# Shaping a minibinder for Inhibitor of trypsin and hageman factor-like

An arginine projects from a helix of the target, Inhibitor of trypsin and hageman factor-like. Beside that helix lie a largely hydrophobic strand and several loops, which complete the site facing an 86-residue minibinder.

Target sequence: MADFCPPGKNRWPELVGIEARIAEKIIQKENPNVDIVQIFLFGSKSGITMEFCCSRVRLLVNINGVIVGIPSIG

Starting binder: LRRERIVLNLDPESPNLKEFQSEVEAAARKMEGVTIERRPTALIMLAVGKSRAEVNRLTIALQRLIFRTFKKYGVSYEGMTFKWLN

Backbone model:
Amino acid sequence: MADFCPPGKNRWPELVGIEARIAEKIIQKENPNVDIVQIFLFGSKSGITMEFCCSRVRLLVNINGVIVGIPSIG
Amino acid sequence: LRRERIVLNLDPESPNLKEFQSEVEAAARKMEGVTIERRPTALIMLAVGKSRAEVNRLTIALQRLIFRTFKKYGVSYEGMTFKWLN
Repeated sequence: MADFCPPGKNRWPELVGIEARIAEKIIQKENPNVDIVQIFLFGSKSGITMEFCCSRVRLLVNINGVIVGIPSIG
Repeated sequence: LRRERIVLNLDPESPNLKEFQSEVEAAARKMEGVTIERRPTALIMLAVGKSRAEVNRLTIALQRLIFRTFKKYGVSYEGMTFKWLN
């Protein structure tokens, strides 16, 4: 699944500690193929699924909407 | 026109869930270019603008509103999905 993705930046470790609302803009600028951003609260019983999507980035955030896990394509 | 859909799925066991939804809905209805539909444990929003930059301005404001209101009522959420429809 991951091997089918177009070439491009697929991880943003530098965005840990950034507000999700700002990070979304950076991610989409740096990889224009990203058209889905999902935001999940750290520690919640989220509906995170196992399927892989080349145009999606999932953001794990704290209660203030600040990123706590490395954003990546998937 | 460019459109981005926002689906906010709320934890159904959160306290003050209906109050949260009502406040976000009322504020979102005042935003030009934003429509909102309430579901029992979700809010479905659409942000429309001339460009992705204009839509992003709306969705940034929506995120700010949502997190402020989340903190106010102590509501938990299961996920928030932003998807460009075009």

The structures and binding effects described here are all computed predictions, not measurements. Every substitution is in the binder, and each mutant is built on and compared with the current lead, initially the starting binder.

## 1. F70Y

Binder F70, in helix 2, has no lasting contact with the target. Which way does predicted affinity move with F70Y?

It stays about where it was. Y70 reaches target L41 and I63, but contacts with target F40, E24 and Q28 lapse elsewhere, perhaps cancelling any gain. F70 stays.

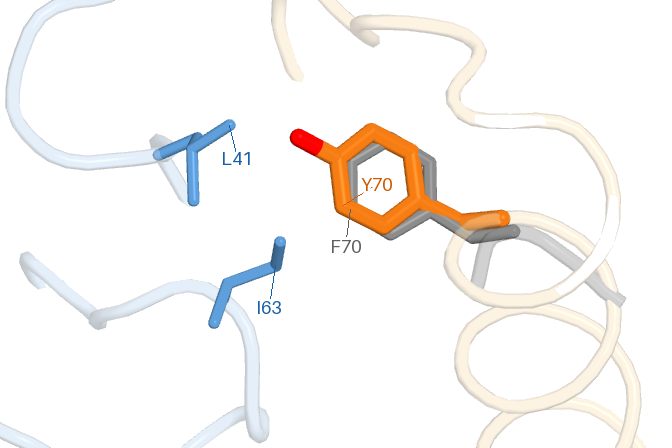
F70Y beside target L41 and I63, with the old side chain gray, the new one orange and target residues blue. The close-ups each come from a single predicted structure, whose polar contacts are dashed; only those that persist from model to model count as bonds in the text.

## 2. M80F

Binder M80, in strand 4, rests against target I39 and shares a backbone hydrogen bond with it. Can you order M80F without expecting to lose binding?

No, binding is predicted to drop, and the mutant cannot be placed reliably on the target. A rigid ring may fit poorly where flexible methionine can adapt, and M80 is retained.

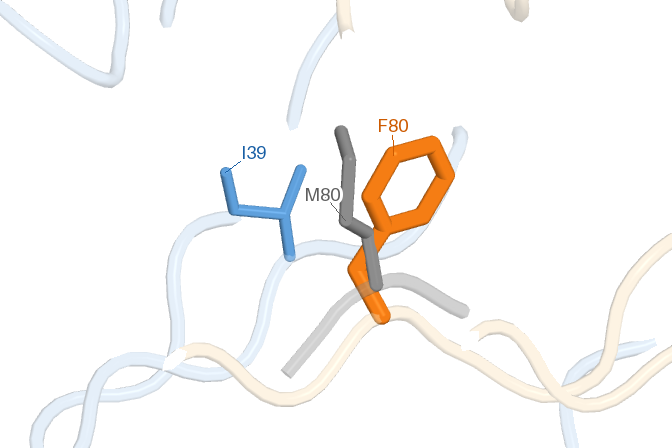
M80F beside target I39.

## 3. F67Y

Binder F67, in helix 2, lies against target loop residues N64 and G65. Is F67Y a neutral change?

Yes, it is predicted to be about neutral. Y67 keeps G65 but loses N64, and elsewhere a hydrogen bond to target R21 and packing against target F40 disappear. The hydroxyl seems tolerated without adding anything, so F67 remains.

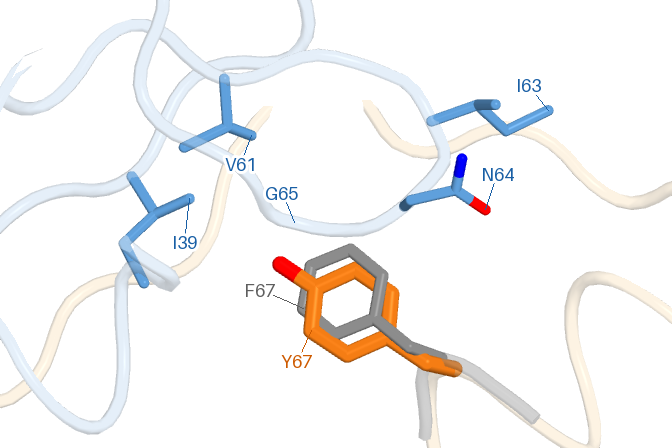
F67Y with target I39, V61, I63, N64 and G65.

## 4. Y77F

Binder Y77 reaches from a loop onto target I39, F40 and L41. Suppose someone swaps in Y77F. Is that an upgrade?

Yes, a large predicted upgrade, and this mutant becomes the current lead. F77 touches the same residues while binder W84 stops packing against target Q28, so contacts alone do not explain the gain. Plausibly, this greasy patch penalizes burying a hydroxyl that has no hydrogen-bond partner.

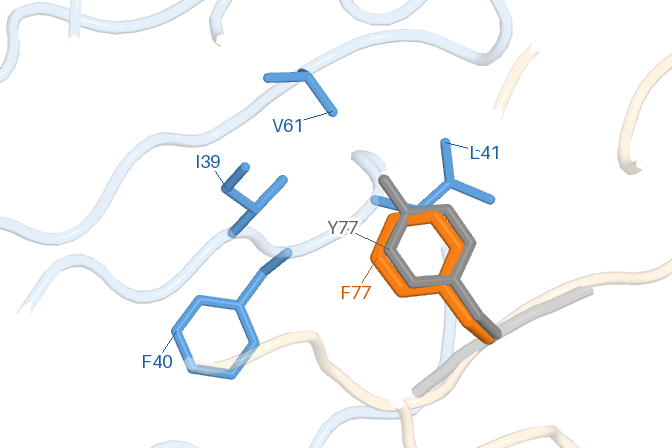
Y77F with target I39, F40, L41 and V61.

## 5. R64K, F77A and E78A

Binder R64, in helix 2, sits against the similarly charged target R21. Binder F77 covers the hydrophobic patch, and E78, in strand 4, grazes target F40 and K45 to G47. Where does affinity go with R64K, F77A and E78A?

Sharply downward, in the prediction, and none is kept. K64 still meets target R21 and A78 remains peripheral, but A77 gives up the patch, making only a backbone hydrogen bond to target S44. Losing the ring is the likeliest cause, though the substitutions are not separated.

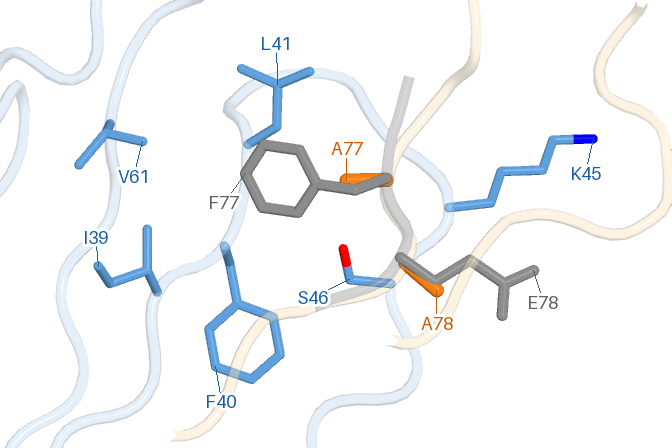
F77A and E78A with target I39, F40, L41, K45 and S46.

## 6. F82D

Binder F82, in strand 4, contacts target E24 and I39 and pairs its backbone with target V37. Is F82D safe to order?

No, predicted binding falls steeply, and no dependable bound arrangement emerges. Aspartate would probably put a negative charge beside both an acidic and a hydrophobic side chain. The current lead stands.

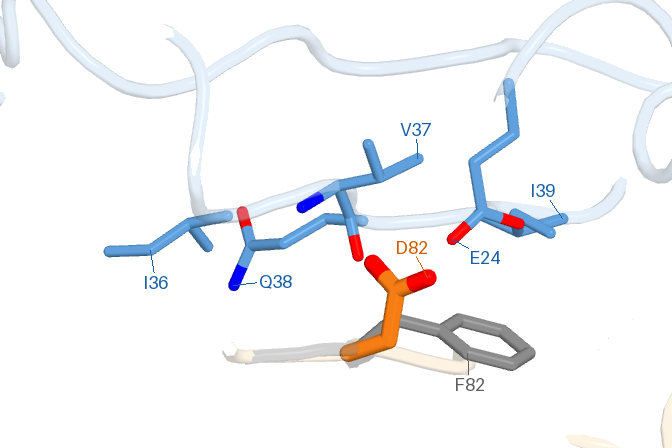
F82D, overlaid on the earlier design's pose, with target E24 and I36 to I39.

## 7. G79V

Binder G79, in strand 4, only brushes target I39 and F40. Is G79V neutral for modelled binding?

No, it is predicted to help and is carried forward. V79 nestles against target Q38 and F40. Binder K83 gains a salt bridge to target D35, while binder M80 stops packing against target I39. Valine likely fills empty space, and its branched side chain suits a strand.

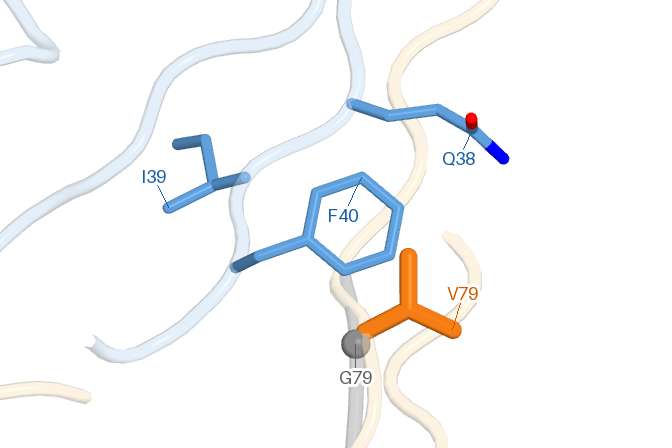
G79V with target Q38, I39 and F40.

## 8. I60D and F82L

Binder I60, in helix 2, leans on target R21 and K25, and binder F82 on target E24 and I39. Would swapping in I60D and F82L be an upgrade?

Yes, computed binding improves, and both join the current lead. D60 forms salt bridges with target R21 and K25, while L82 keeps the packing against target I39 and the backbone bond to V37. Binder M80 regains its packing, though the bridge to target D35 goes. Charge matching is a plausible explanation, but neither substitution is tested alone.

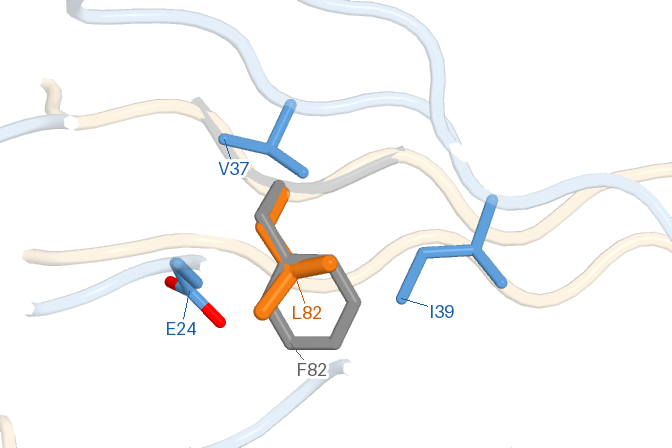
F82L with target E24, V37 and I39.

## 9. T81L

Binder T81, in strand 4, touches target Q38 and hydrogen-bonds to it. In which direction does T81L move affinity?

Downward, by prediction, so T81 stays. L81 contacts target I36 and Q38, and its neighbors gain contacts too, but the hydrogen bond is gone. Threonine's hydroxyl or its preference for strands may be worth more than the added packing.

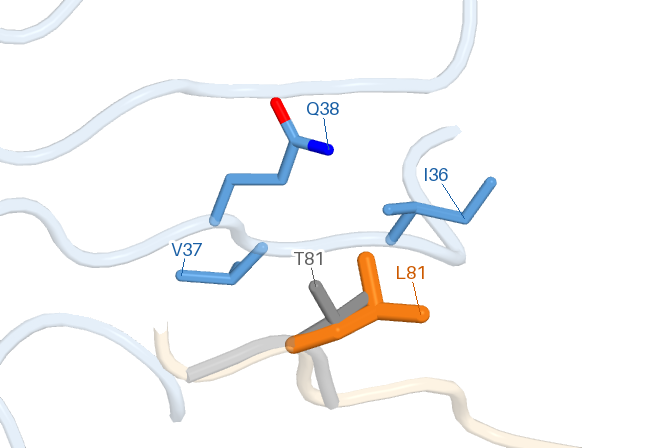
T81L with target I36, V37 and Q38.

## 10. F77W

Binder F77 sits on target I39, F40 and L41. Can you order F77W without worry?

No, binding is expected to weaken, and F77 is kept. W77 holds those contacts and adds target V61, but binder F67 loses touch with target N64. The larger ring may crowd this part of the interface.

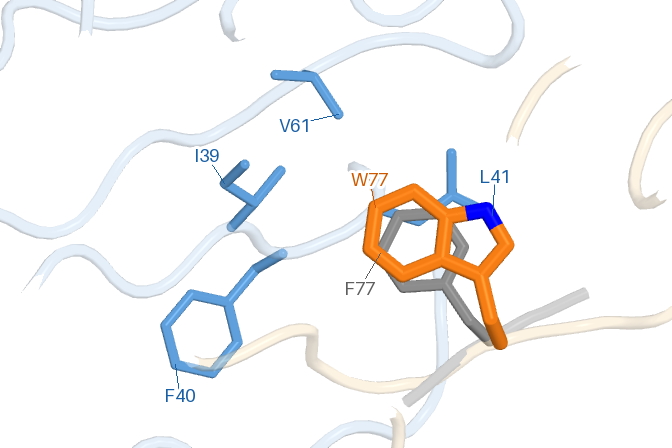
F77W with target I39, F40, L41 and V61.

## 11. W84R

Binder W84, in strand 4, hydrogen-bonds to target Q28 and meets target D35 through both packing and backbone pairing. Is W84R a neutral change?

Yes, predicted binding is much the same. R84 preserves both interactions with D35 and lies against Q28 without the hydrogen bond. The backbone pairing may matter more here than the side chain. W84 remains.

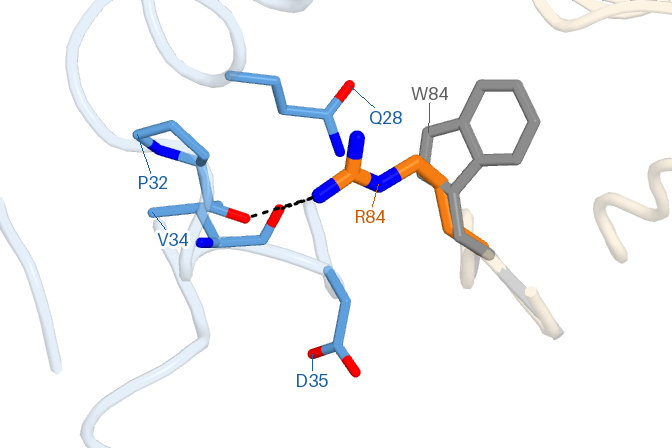
W84R with target Q28, P32, V34 and D35.

## 12. N56D, Q63A and F67R

Along binder helix 2, N56 touches target K25, Q63 contacts target R21 and hydrogen-bonds to target E24, and F67 covers target V61, N64 and G65. Suppose N56D, Q63A and F67R go in together. Is that an upgrade?

No, it is a predicted downgrade, and all are dropped. D56 and R67 form salt bridges with target R21 and E19 respectively, and A63 still touches R21. The bridges apparently fail to repay the lost hydrogen bond and loop packing, though no single substitution can be blamed.

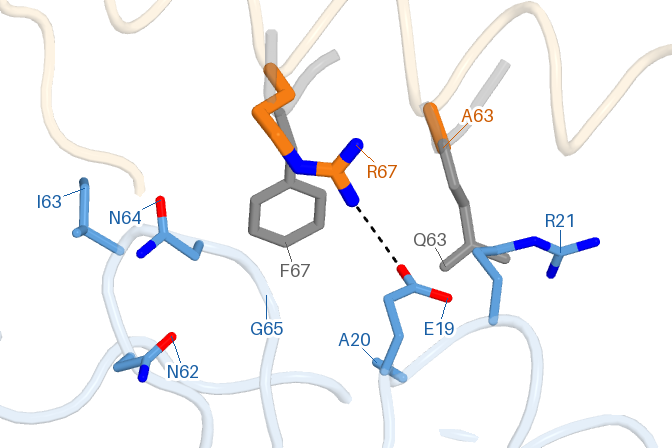
F67R and Q63A with target E19 to R21 and N62 to G65.

## 13. E4R, N56Y and F70L

Binder E4, in strand 1, lies near target E24, another negative charge. Binder N56 touches target K25, and binder F70 skims target I63. Which way does affinity move with E4R, N56Y and F70L?

Upward, in the prediction, making this mutant the current lead. R4 forms a salt bridge with target E24, Y56 packs against target K25 and Q28 and hydrogen-bonds to the latter, and L70 stays marginal. Binder E78 gains a backbone bond to target G47, while binder T81 loses its hydrogen bond. Relieved repulsion and better coverage of the target helix may both contribute, in unknown shares.

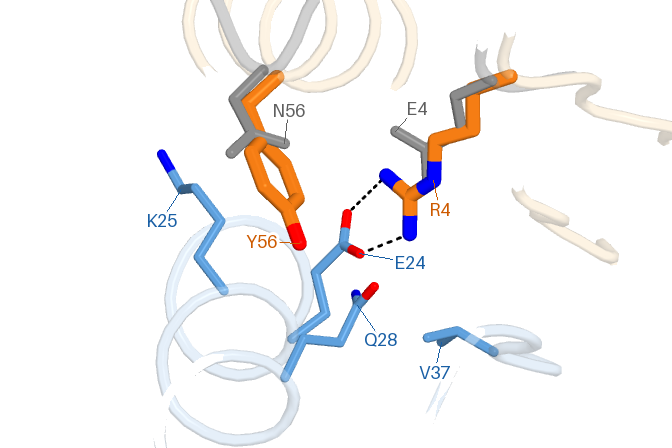
N56Y and E4R with target E24, K25, Q28 and V37.

## 14. F77L and E78L

Binder F77 covers target I39 to L41, while binder E78 has a salt bridge to target K45 and a backbone bond to target G47. Are F77L and E78L safe to order?

Yes, binding is predicted to hold steady, though neither is adopted. L77 only skirts the patch. L78 keeps the backbone bond, and binder D11 takes over the bridge to target K45. Leucine's nonpolar character and that replacement bridge may offset the lost packing.

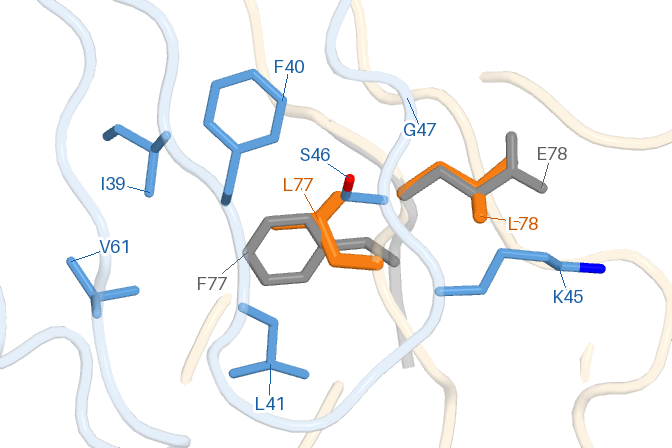
F77L and E78L with target I39 to L41 and K45 to G47.

## 15. R64E

Binder R64 presses against target R21, positive beside positive. Is R64E neutral as far as predicted binding goes?

Yes, roughly neutral, so the arginine stays. Binder E64 hardly reaches R21 and makes no salt bridge. Any relief from repulsion may be balanced by lost packing.

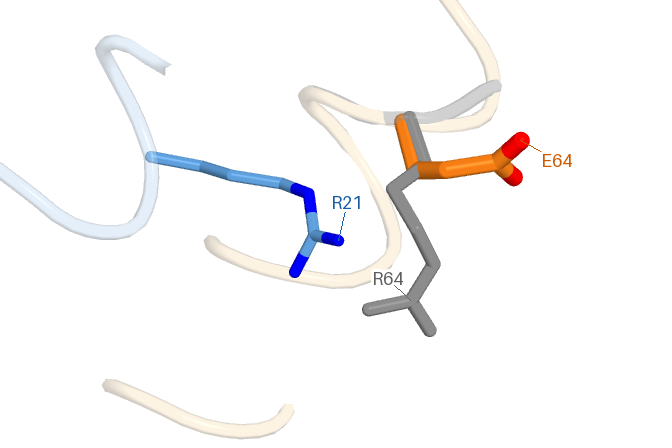
R64E beside target R21.

## 16. E78D

Binder E78 engages target K45 through its side chain and target G47 through its backbone. Would E78D be an upgrade?

No, the prediction is more of a wash, and E78 remains. The shorter D78 trades those partners for packing and hydrogen bonds with target S46. This target loop seems to offer several comparable holds.

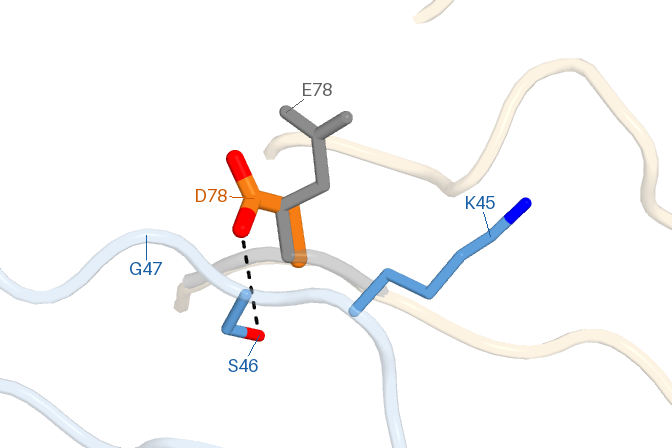
E78D with target K45, S46 and G47.

## 17. V75L and F77W

In the binder loop, V75 grazes target I63 and F77 rests on target I39 to L41. Where do V75L and F77W take affinity?

Downward, as modelled, and neither is kept. L75 makes no lasting contact and W77 again adds target V61, while binder K71 loses target I63 and binder E78 loses its bond to target G47. Since F77W also scores poorly alone, its bulk is the likelier cause.

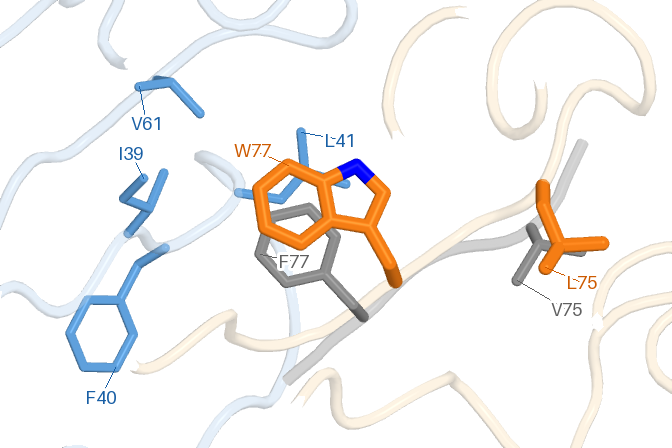
F77W and V75L with target I39, F40, L41 and V61.

## 18. F77R

Binder F77 lays its ring on target I39, F40 and L41. Can you order F77R without expecting a loss?

No, predicted binding declines, and F77 stays. R77 leaves the patch for target S44, and the backbone of binder E78 switches from target G47 to L41. A charged group probably suits this hydrophobic surface poorly.

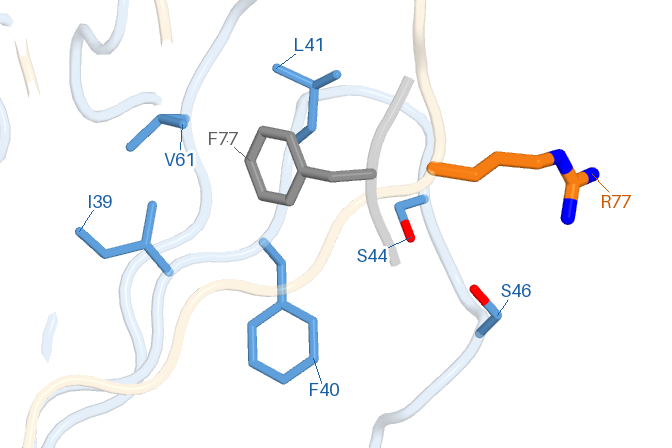
F77R with target I39, F40, L41, S44 and S46.

## 19. F67L

Binder F67 spans target V61, N64 and G65. Is F67L a neutral change?

Yes, computed binding is about level, and the current lead is unchanged. L67 keeps only target N64. Elsewhere, hydrogen bonds to target S46 and Q38 appear as contacts with target I63 and G47 go. A smaller hydrophobic side chain seems sufficient here.

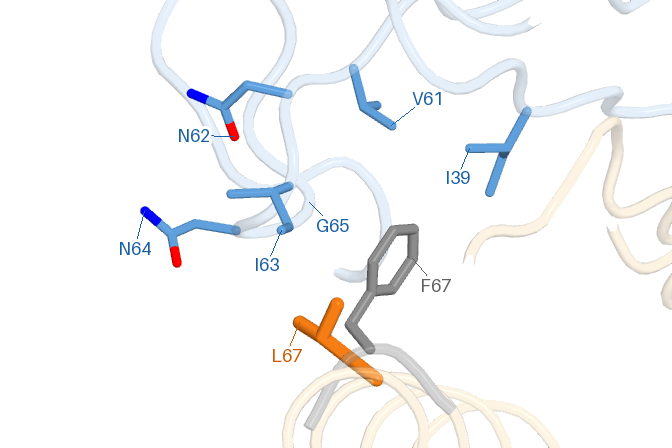
F67L with target I39 and V61 to G65.

## What the predictions favor

The best design overall carries E4R, N56Y, I60D, F70L, Y77F, G79V and F82L. It is predicted to bind far better than the starting binder, with a confidently modelled interface.

Final binder: LRRRRIVLNLDPESPNLKEFQSEVEAAARKMEGVTIERRPTALIMLAVGKSRAEVYRLTDALQRLIFRTLKKYGVSFEVMTLKWLN

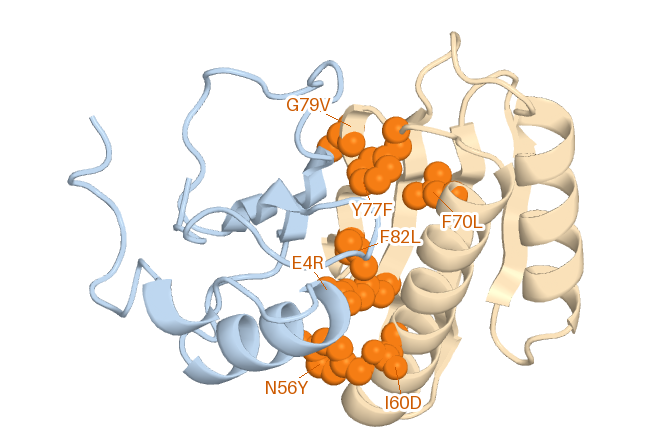
The whole final complex, with the target pale blue, the binder pale orange and side chains that differ from the start as orange spheres.

The predictions favor a binder strand that pairs with the target's backbone, with positions 80, 82 and 84 bonding to target I39, V37 and D35. Along that strand they prefer valine to glycine at 79, methionine to phenylalanine at 80 and threonine to leucine at 81, with a hydrophobic side chain at 82.

Facing target I39, F40 and L41, binder position 77 does best with a moderately sized nonpolar side chain. Phenylalanine gives the clearest predicted gain, and leucine holds level when accompanied by E78L.

Against the target helix, the favored design matches charges, with binder R4 opposite target E24 and binder D60 opposite target R21 and K25, while binder Y56 covers target Q28. The support for these comes only from combined substitutions. Binder positions 64, 70, 78 and 84 are more forgiving, and 67 accepts phenylalanine, tyrosine or leucine.

The predictions argue against tyrosine, tryptophan, arginine and probably alanine at binder position 77, and against aspartate at 82. They also caution against adding contacts for their own sake, since a side chain can touch more of the target and still lower predicted binding.